Interviewer: How does a minibinder grip a surface where exposed aromatic and aliphatic groups sit among polar side chains and open backbone? That is the problem at this site on a Mov34/MPN/PAD-1 family protein from Alicyclobacillus acidiphilus.

The target sequence: MTLWNESRSVYPAALLAALVDHAIAAWPNECVGLVVSRGDRAWAIPLPAAASPTQVWALEDWLISTLYSLEDAGIPILAAYHSHPGGLAAPSEADVHFAATARDHILLVKTNGTFIPKVFTWTADLK

The starting binder: MKSVEKIVIKQEGDNVKILFISGDKTALITLPVSEVKKLNKSMIEKALEENGFSVEDYKKFQESQMEKSENGEFDVEVDGVPVPIPYLPFLN

A model of the two together, with the target as the first chain:
Amino acid sequence: MTLWNESRSVYPAALLAALVDHAIAAWPNECVGLVVSRGDRAWAIPLPAAASPTQVWALEDWLISTLYSLEDAGIPILAAYHSHPGGLAAPSEADVHFAATARDHILLVKTNGTFIPKVFTWTADLK
Amino acid sequence: MKSVEKIVIKQEGDNVKILFISGDKTALITLPVSEVKKLNKSMIEKALEENGFSVEDYKKFQESQMEKSENGEFDVEVDGVPVPIPYLPFLN
Repeated sequence: MTLWNESRSVYPAALLAALVDHAIAAWPNECVGLVVSRGDRAWAIPLPAAASPTQVWALEDWLISTLYSLEDAGIPILAAYHSHPGGLAAPSEADVHFAATARDHILLVKTNGTFIPKVFTWTADLK
Repeated sequence: MKSVEKIVIKQEGDNVKILFISGDKTALITLPVSEVKKLNKSMIEKALEENGFSVEDYKKFQESQMEKSENGEFDVEVDGVPVPIPYLPFLN
């Protein structure tokens, strides 16, 4: 059973550019964050994290507080995102934990000196 | 006593650094990457108090960030990238 499928979801170019900027700024480490929306706007919330070139963990208290604040404000989360500086173009099994945050996931894949966003939808048991 | 005006968060090598800023004054938390899950409210409060920052004003800082983001203001940076809506740990 596949844990994810490629997604046909469309995200604004300006948003995707902001995600790429975060991935570049965090290089050589992975970055992580959230994509949220209000009305017809979507934007990124970069999350502070502990990371390596192959793994990333958002600071737990920061993430939890962020999730509560978004819920209180009625701001839906469209996706989580993180980067693969090593160029692996698909989520790993370890990345399944992002499914608890949102069904869509945007992976920023290191390609030719920059990052290319790829969008996935988790299919694993999300409860 | 000082009020937090800006937060800068970044990983440098094997450490995550959280810097709370008011003008030229700072409070700093440094956590090894392996210990980042140990960050908690008490550590933030202690760092602020030891450096003369108001914990109550930190709560006000957190509460004010939504309104500032609507005006395009950014008082938090993560890895050098401004956060449009700086959602921060509540110290309740």

Designer: Nonpolar surface needs covering without stranding polar groups. The binder's strands and nearby loops lie over target Pro48, Ala50, Leu59 and Trp62, while a long loop runs past target His22, Trp43 and Pro46. All structures and binding changes here are computed predictions, not observations. Each design is made from, and compared with, the best so far: the incumbent.

Interviewer: What does K41E+E70R do?

Designer: It is expected to hurt. Binder Glu70 pairs with target Arg38, and Lys41 grazes target Asp61. Both reversals could bring like charges together, but the variant has no reliable pose to confirm that.

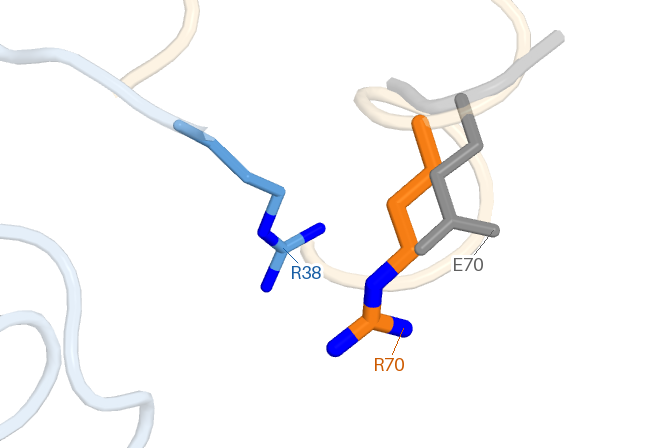
E70R near target Arg38, overlaid on the earlier pose, with old side chains gray, new ones orange and target residues blue. Throughout, dashed lines are the polar contacts of just the one model drawn; the text follows the consensus of the predictions, so the two can differ.

Interviewer: And I9L+I18A?

Designer: Predicted binding is far weaker. Both strand isoleucines rest on target Trp62, and Ile9 also meets Pro48. Reshaping one and shortening the other may uncover the tryptophan, though the new placement is uncertain.

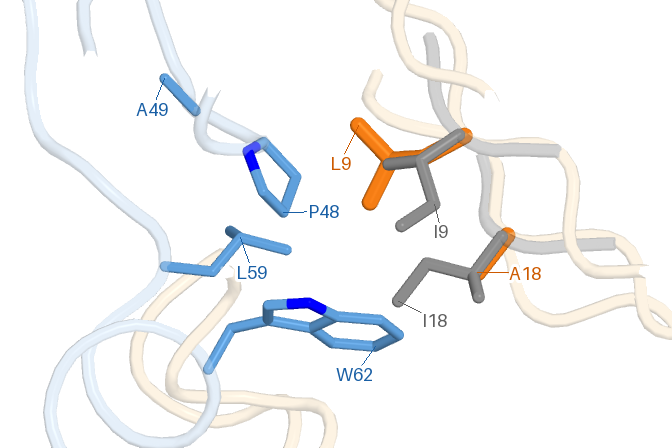
I9L+I18A overlaid on the earlier pose, near target Pro48 and Trp62.

Interviewer: What about V78E+P84M?

Designer: It underperforms in silico, with no dependable pose. Binder Val78 covers target Pro46, Leu47 and Pro48, a plausibly poor home for a charge. Replacing Pro84, against target Trp43, may also loosen the loop.

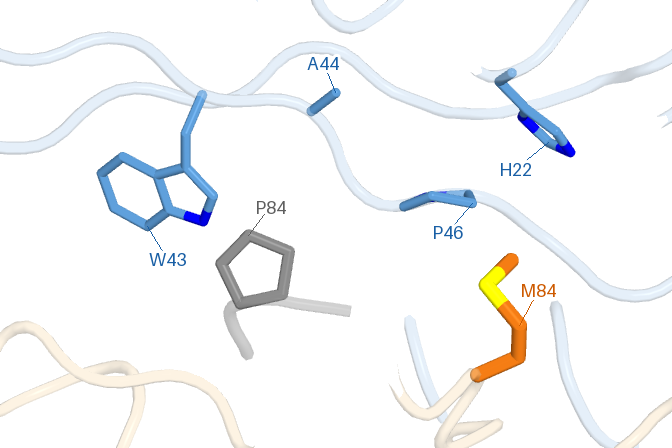
P84M overlaid on the earlier pose, near target Trp43 and Pro46.

Interviewer: How does I85F+F90I fare?

Designer: It is predicted to be very damaging. In the incumbent's loop, Ile85 touches target Trp43, and Phe90's backbone hydrogen-bonds to target Ser65. Without a trustworthy new pose, the cause stays open.

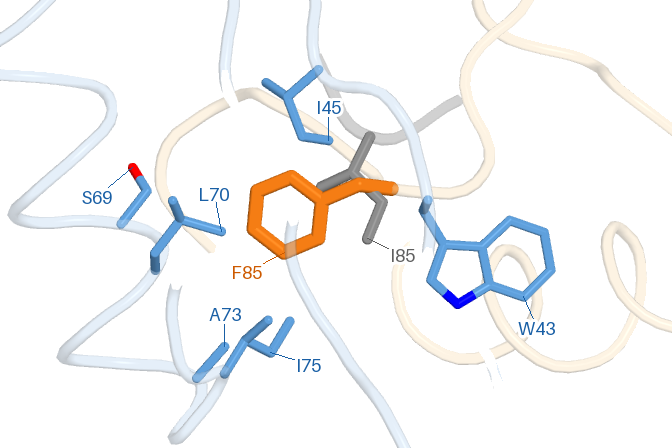
I85F near target Trp43, Ile45 and Leu70.

Interviewer: And Y58V+V83Y?

Designer: Predicted binding is much stronger, making this the incumbent. Binder Val83 touches target Pro46; tyrosine instead reaches Ile45 and Trp62 and hydrogen-bonds to Thr66. Binder Pro84 and Ile85 settle onto target Ile45, while Tyr87 loses contacts. Helical position 58 merely gives up a faint touch on target Trp62, so Tyr83 is the likelier cause, though it isn't isolated.

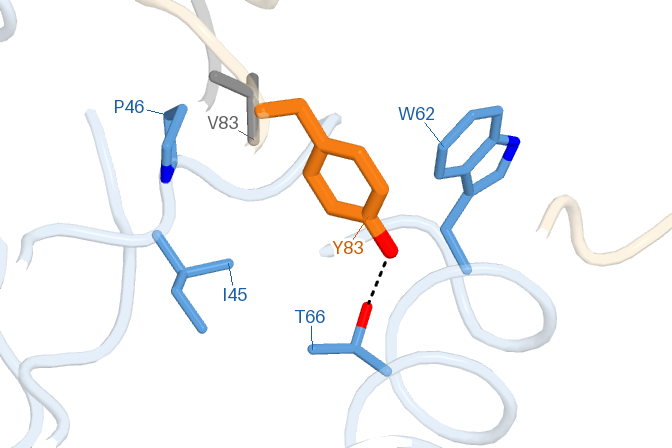
V83Y with target Ile45, Pro46, Trp62 and Thr66.

Interviewer: What comes of L28V?

Designer: It outperforms in silico and is carried forward. Neither residue at this strand position steadily touches the target. Binder Ile85 gains contact with target Ser69, but the contacts offer no clear explanation.

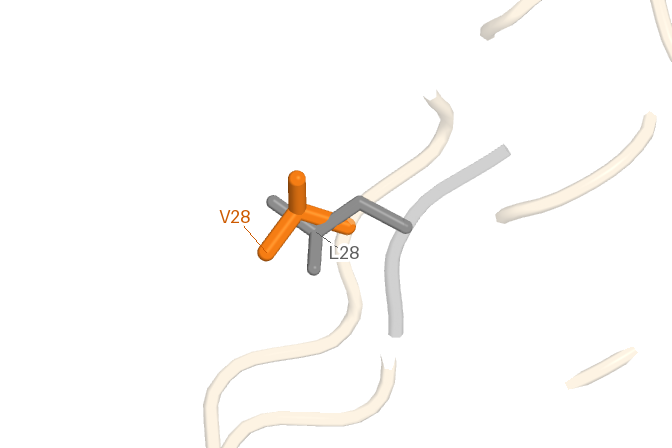
L28V, with no target residue close enough to draw.

Interviewer: Then Y83F+Y87M?

Designer: The pair is expected to hurt. Binder Phe83 still lies against target Ile45 and Trp62 but cannot hydrogen-bond to Thr66. Position 87 is peripheral before and after, so I suspect the missing hydroxyl.

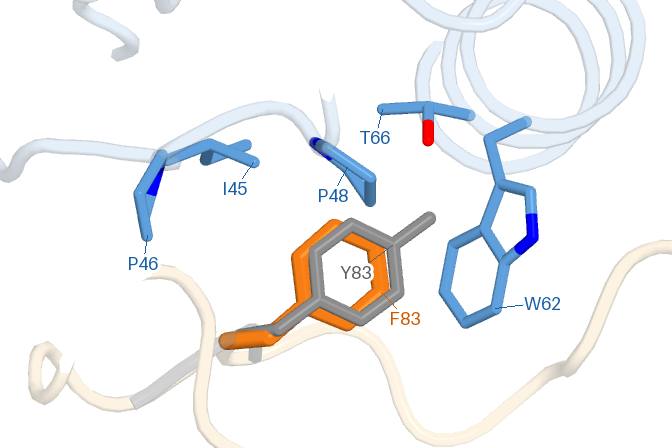
Y83F with target Ile45, Trp62 and Thr66.

Interviewer: What about Y87K alone?

Designer: It is predicted to be tolerated, with no real gain, so the incumbent stays. Lysine, like tyrosine, only brushes target Ser65 and Ser69. Binder Ile85 leaves target Ser69, suggesting that contact matters little.

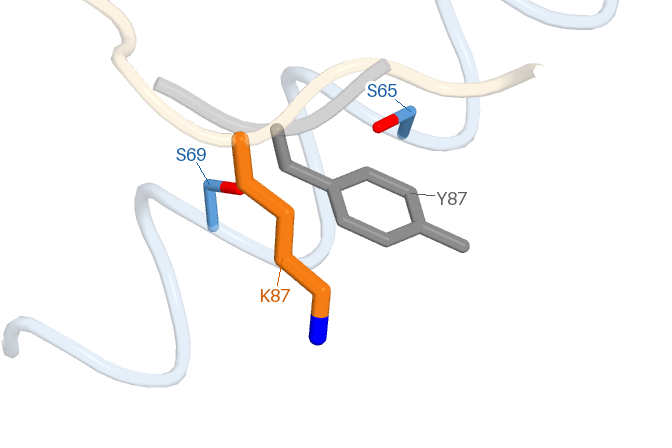
Y87K beside target Ser65 and Ser69.

Interviewer: And Q11S?

Designer: Predicted binding is weaker. From the binder's first strand, Gln11 leans on target Ala51 and hydrogen-bonds to its backbone. Serine only skims the area, apparently too short to keep that bond.

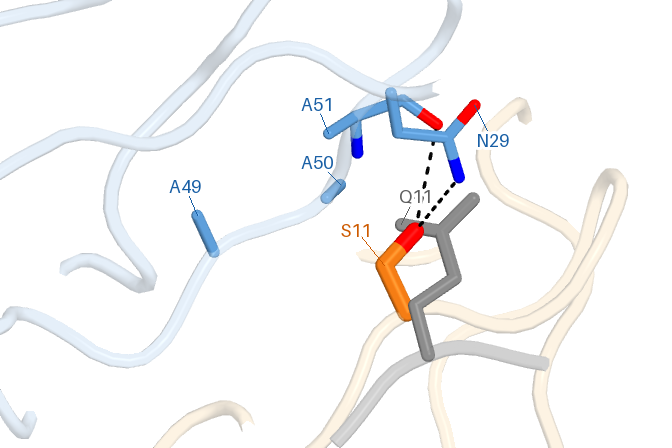
Q11S near target Asn29, Ala49 and Ala51.

Interviewer: How about I9K?

Designer: It underperforms in silico. Lysine keeps target Pro48 and gains a hydrogen bond to Ala49's backbone, but abandons Trp62. Nonpolar cover for that ring seems worth more than the new bond.

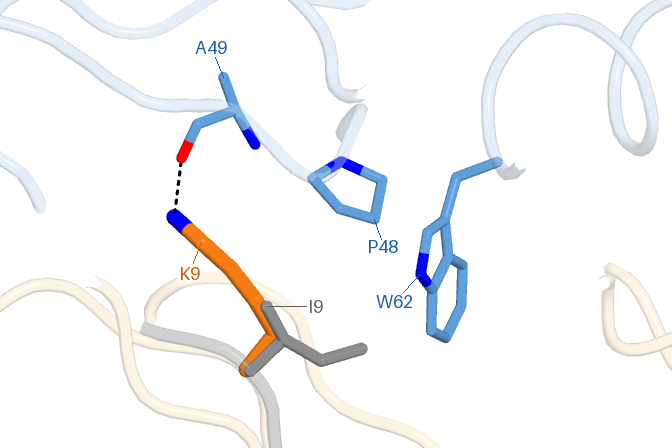
I9K with target Pro48, Ala49 and Trp62.

Interviewer: What happens with V78Y+Y87W?

Designer: It is expected to hurt badly. Binder Tyr78 adds target Leu47 to valine's contacts, and Trp87 reaches Ala73 and Ile75 and hydrogen-bonds to Ser69. But the pose shifts, separating binder Ile9 from target Pro48 and binder Gln11 from target Ala51. The extra bulk may displace those anchors.

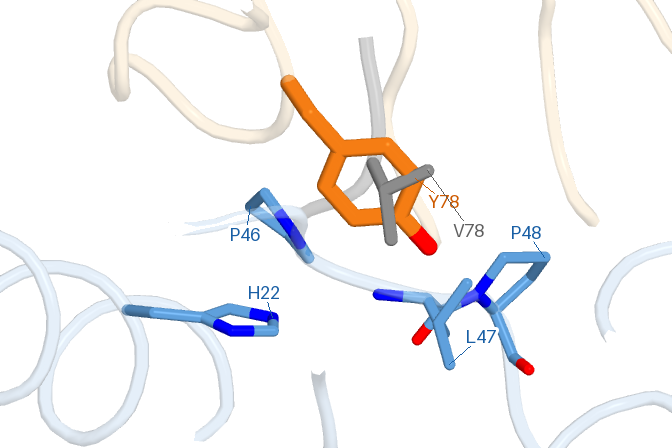
V78Y with target Pro46, Leu47 and Pro48.

Interviewer: And Q11I+V81F?

Designer: Predicted binding is much weaker. Binder Ile11 trades the bond to target Ala51 for contact with Pro48 and Leu59. Phe81, in the loop, adds target Ala18 and Asp21 to His22 and Pro46. The binder shifts, and its Val16, Val33 and Val36 all leave target Ala50, which may outweigh those gains.

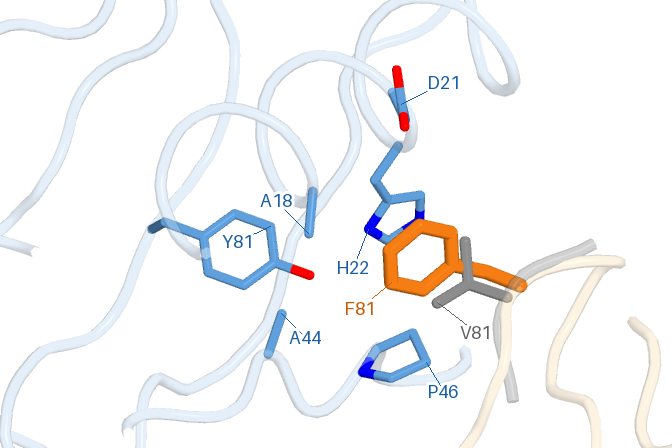
V81F near target Ala18, Asp21, His22 and Pro46.

Interviewer: What does P89V do?

Designer: It is predicted to be damaging. Near the binder's tail, Pro89 nestles against target Asp61, Trp62 and Ser65; valine retains only Ser65. Proline's ring probably supplies both fit and rigidity.

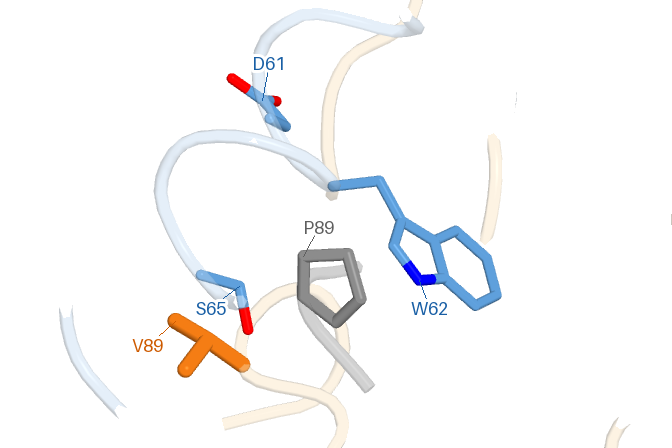
P89V with target Asp61, Trp62 and Ser65.

Interviewer: And I9T+I85L?

Designer: The design underperforms in silico. Binder Thr9 keeps target Pro48 and Trp62, but is smaller and more polar. Leu85 keeps target Ile45 while exchanging Thr66 and Ser69 for Leu70. Either could fit less well.

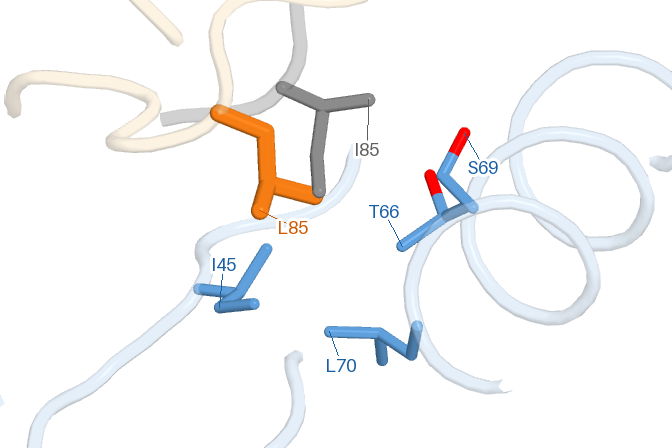
I85L with target Ile45, Thr66, Ser69 and Leu70.

Interviewer: What about V58Y+Y87K?

Designer: It is predicted to be advantageous and becomes the incumbent. Restored binder Tyr58 has no steady target contact, Lys87 remains peripheral, and Phe90 gains contact with target Asp61. Since Y87K alone is neutral in silico, Tyr58 or the combination may act indirectly. That also supports Tyr83 as the source of the earlier gain.

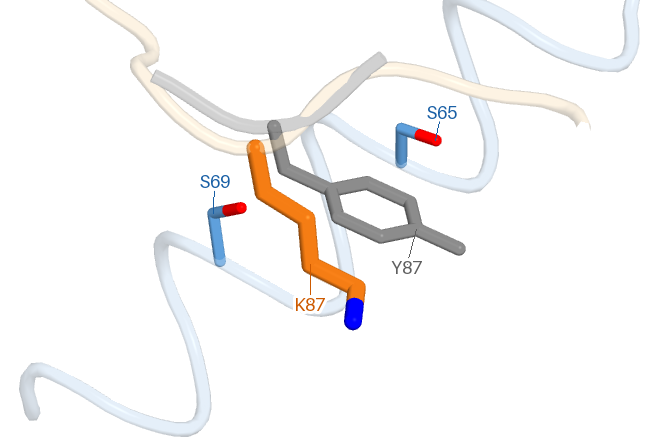
Y87K near target Ser65 and Ser69.

Interviewer: How does P84L fare?

Designer: It is expected to hurt greatly. Binder Pro84 rests on target Ile45; leucine instead meets Trp43, adding a backbone hydrogen bond. Binder Pro89 loses target Asp61, suggesting the loop rearranges without proline's constraint.

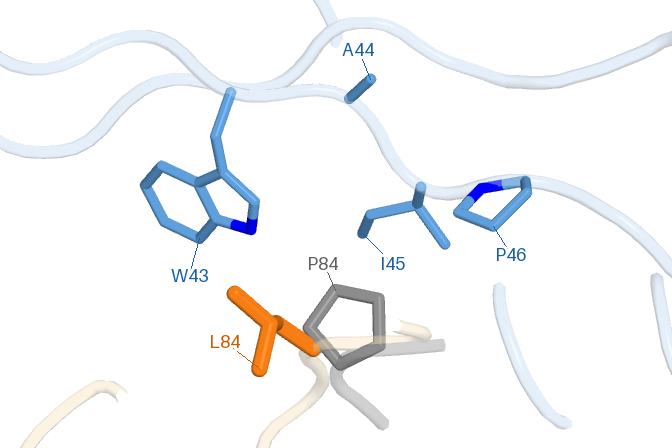
P84L with target Trp43 and Ile45.

Interviewer: And Q11V+V33I?

Designer: Predicted binding is far weaker. Binder Val11 cannot make glutamine's bond to target Ala51, and Ile33 moves from target Ala50 to Trp57. The pose shifts, parting binder Asp79 from target His22 and binder Tyr83 from target Trp62. Either mutation could contribute.

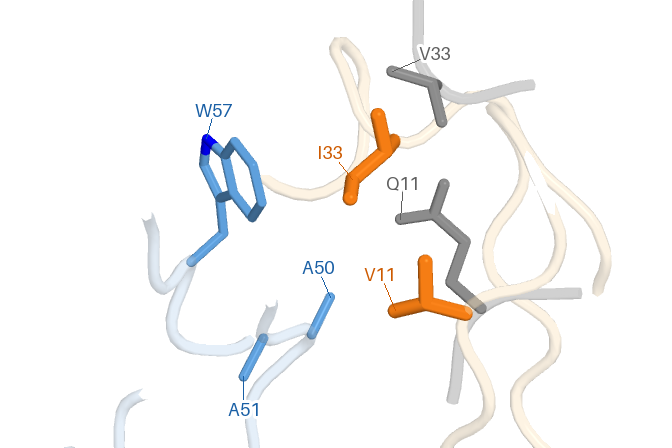
Q11V+V33I near target Ala50, Ala51 and Trp57, with the old binder overlaid on the new pose.

Interviewer: What about V33T+P84D?

Designer: It underperforms severely in silico. Binder Thr33 stays on target Ala50. Asp84 gains a salt bridge with target Arg41 and a backbone hydrogen bond to Trp43, but leaves Ile45. The resemblance to P84L points toward the lost proline, though threonine may contribute.

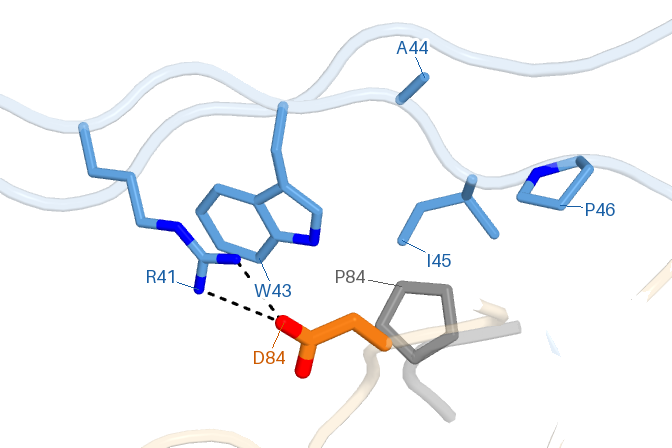
P84D with target Arg41, Trp43 and Ile45.

Interviewer: And P84G+F90Y?

Designer: It is predicted to be highly damaging, and the binder sits differently. Its Gly84 loses target Ile45 and finds no steady partner, while position 90 moves from target Asp61 to Arg41. Glycine's flexibility may unsettle the loop, but the mutations aren't separated.

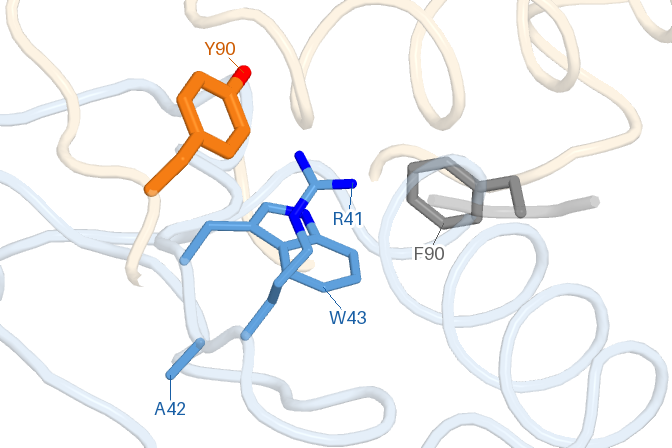
F90Y near target Arg41 and Trp43, with the old binder overlaid on the new pose.

Interviewer: Which design is best overall?

Designer: The one carrying L28V+V83Y+Y87K, with binder Tyr58 restored. Its predicted binding is far stronger than the start's, and its interface is confidently modelled.

Its sequence: MKSVEKIVIKQEGDNVKILFISGDKTAVITLPVSEVKKLNKSMIEKALEENGFSVEDYKKFQESQMEKSENGEFDVEVDGVPYPIPKLPFLN

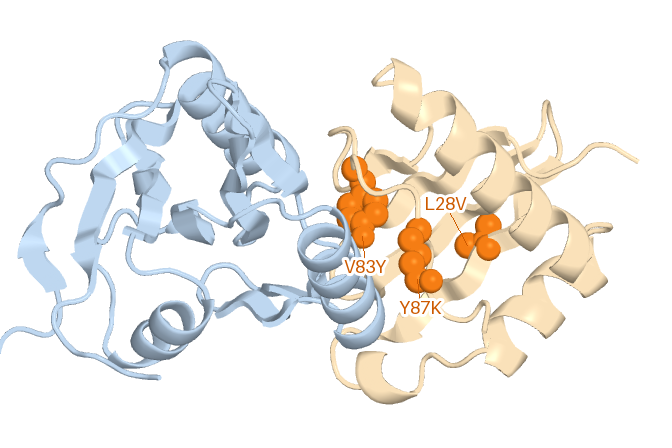
The final complex, target pale blue and binder pale orange, with side chains that differ from the start as orange spheres.

Interviewer: So what does this target want?

Designer: The predictions favor nonpolar cover with well-placed hydrogen bonds. Binder Tyr83 offers both: a ring against target Ile45, Pro48 and Trp62, and a hydroxyl for Thr66. Binder Ile9 supplies branched hydrocarbon over target Pro48 and Trp62, and Gln11 has the reach and polarity for target Ala51's backbone. Binder Pro84 and Pro89 appear to hold the loop in place.

Though less directly tested, binder Ile85 on target Ile45, compact valines around target Pro46 and Ala50, and binder Asp79's bond to target His22 complete the interface. Binder position 87 accepts lysine.

The predictions discourage replacing those prolines, shortening Gln11 or making it nonpolar, and putting polar side chains at binder position 9. Bulky aromatics at binder positions 78 and 81 are suspect too, though seen only in paired mutations. New contacts don't appear to pay when they cost the existing fit.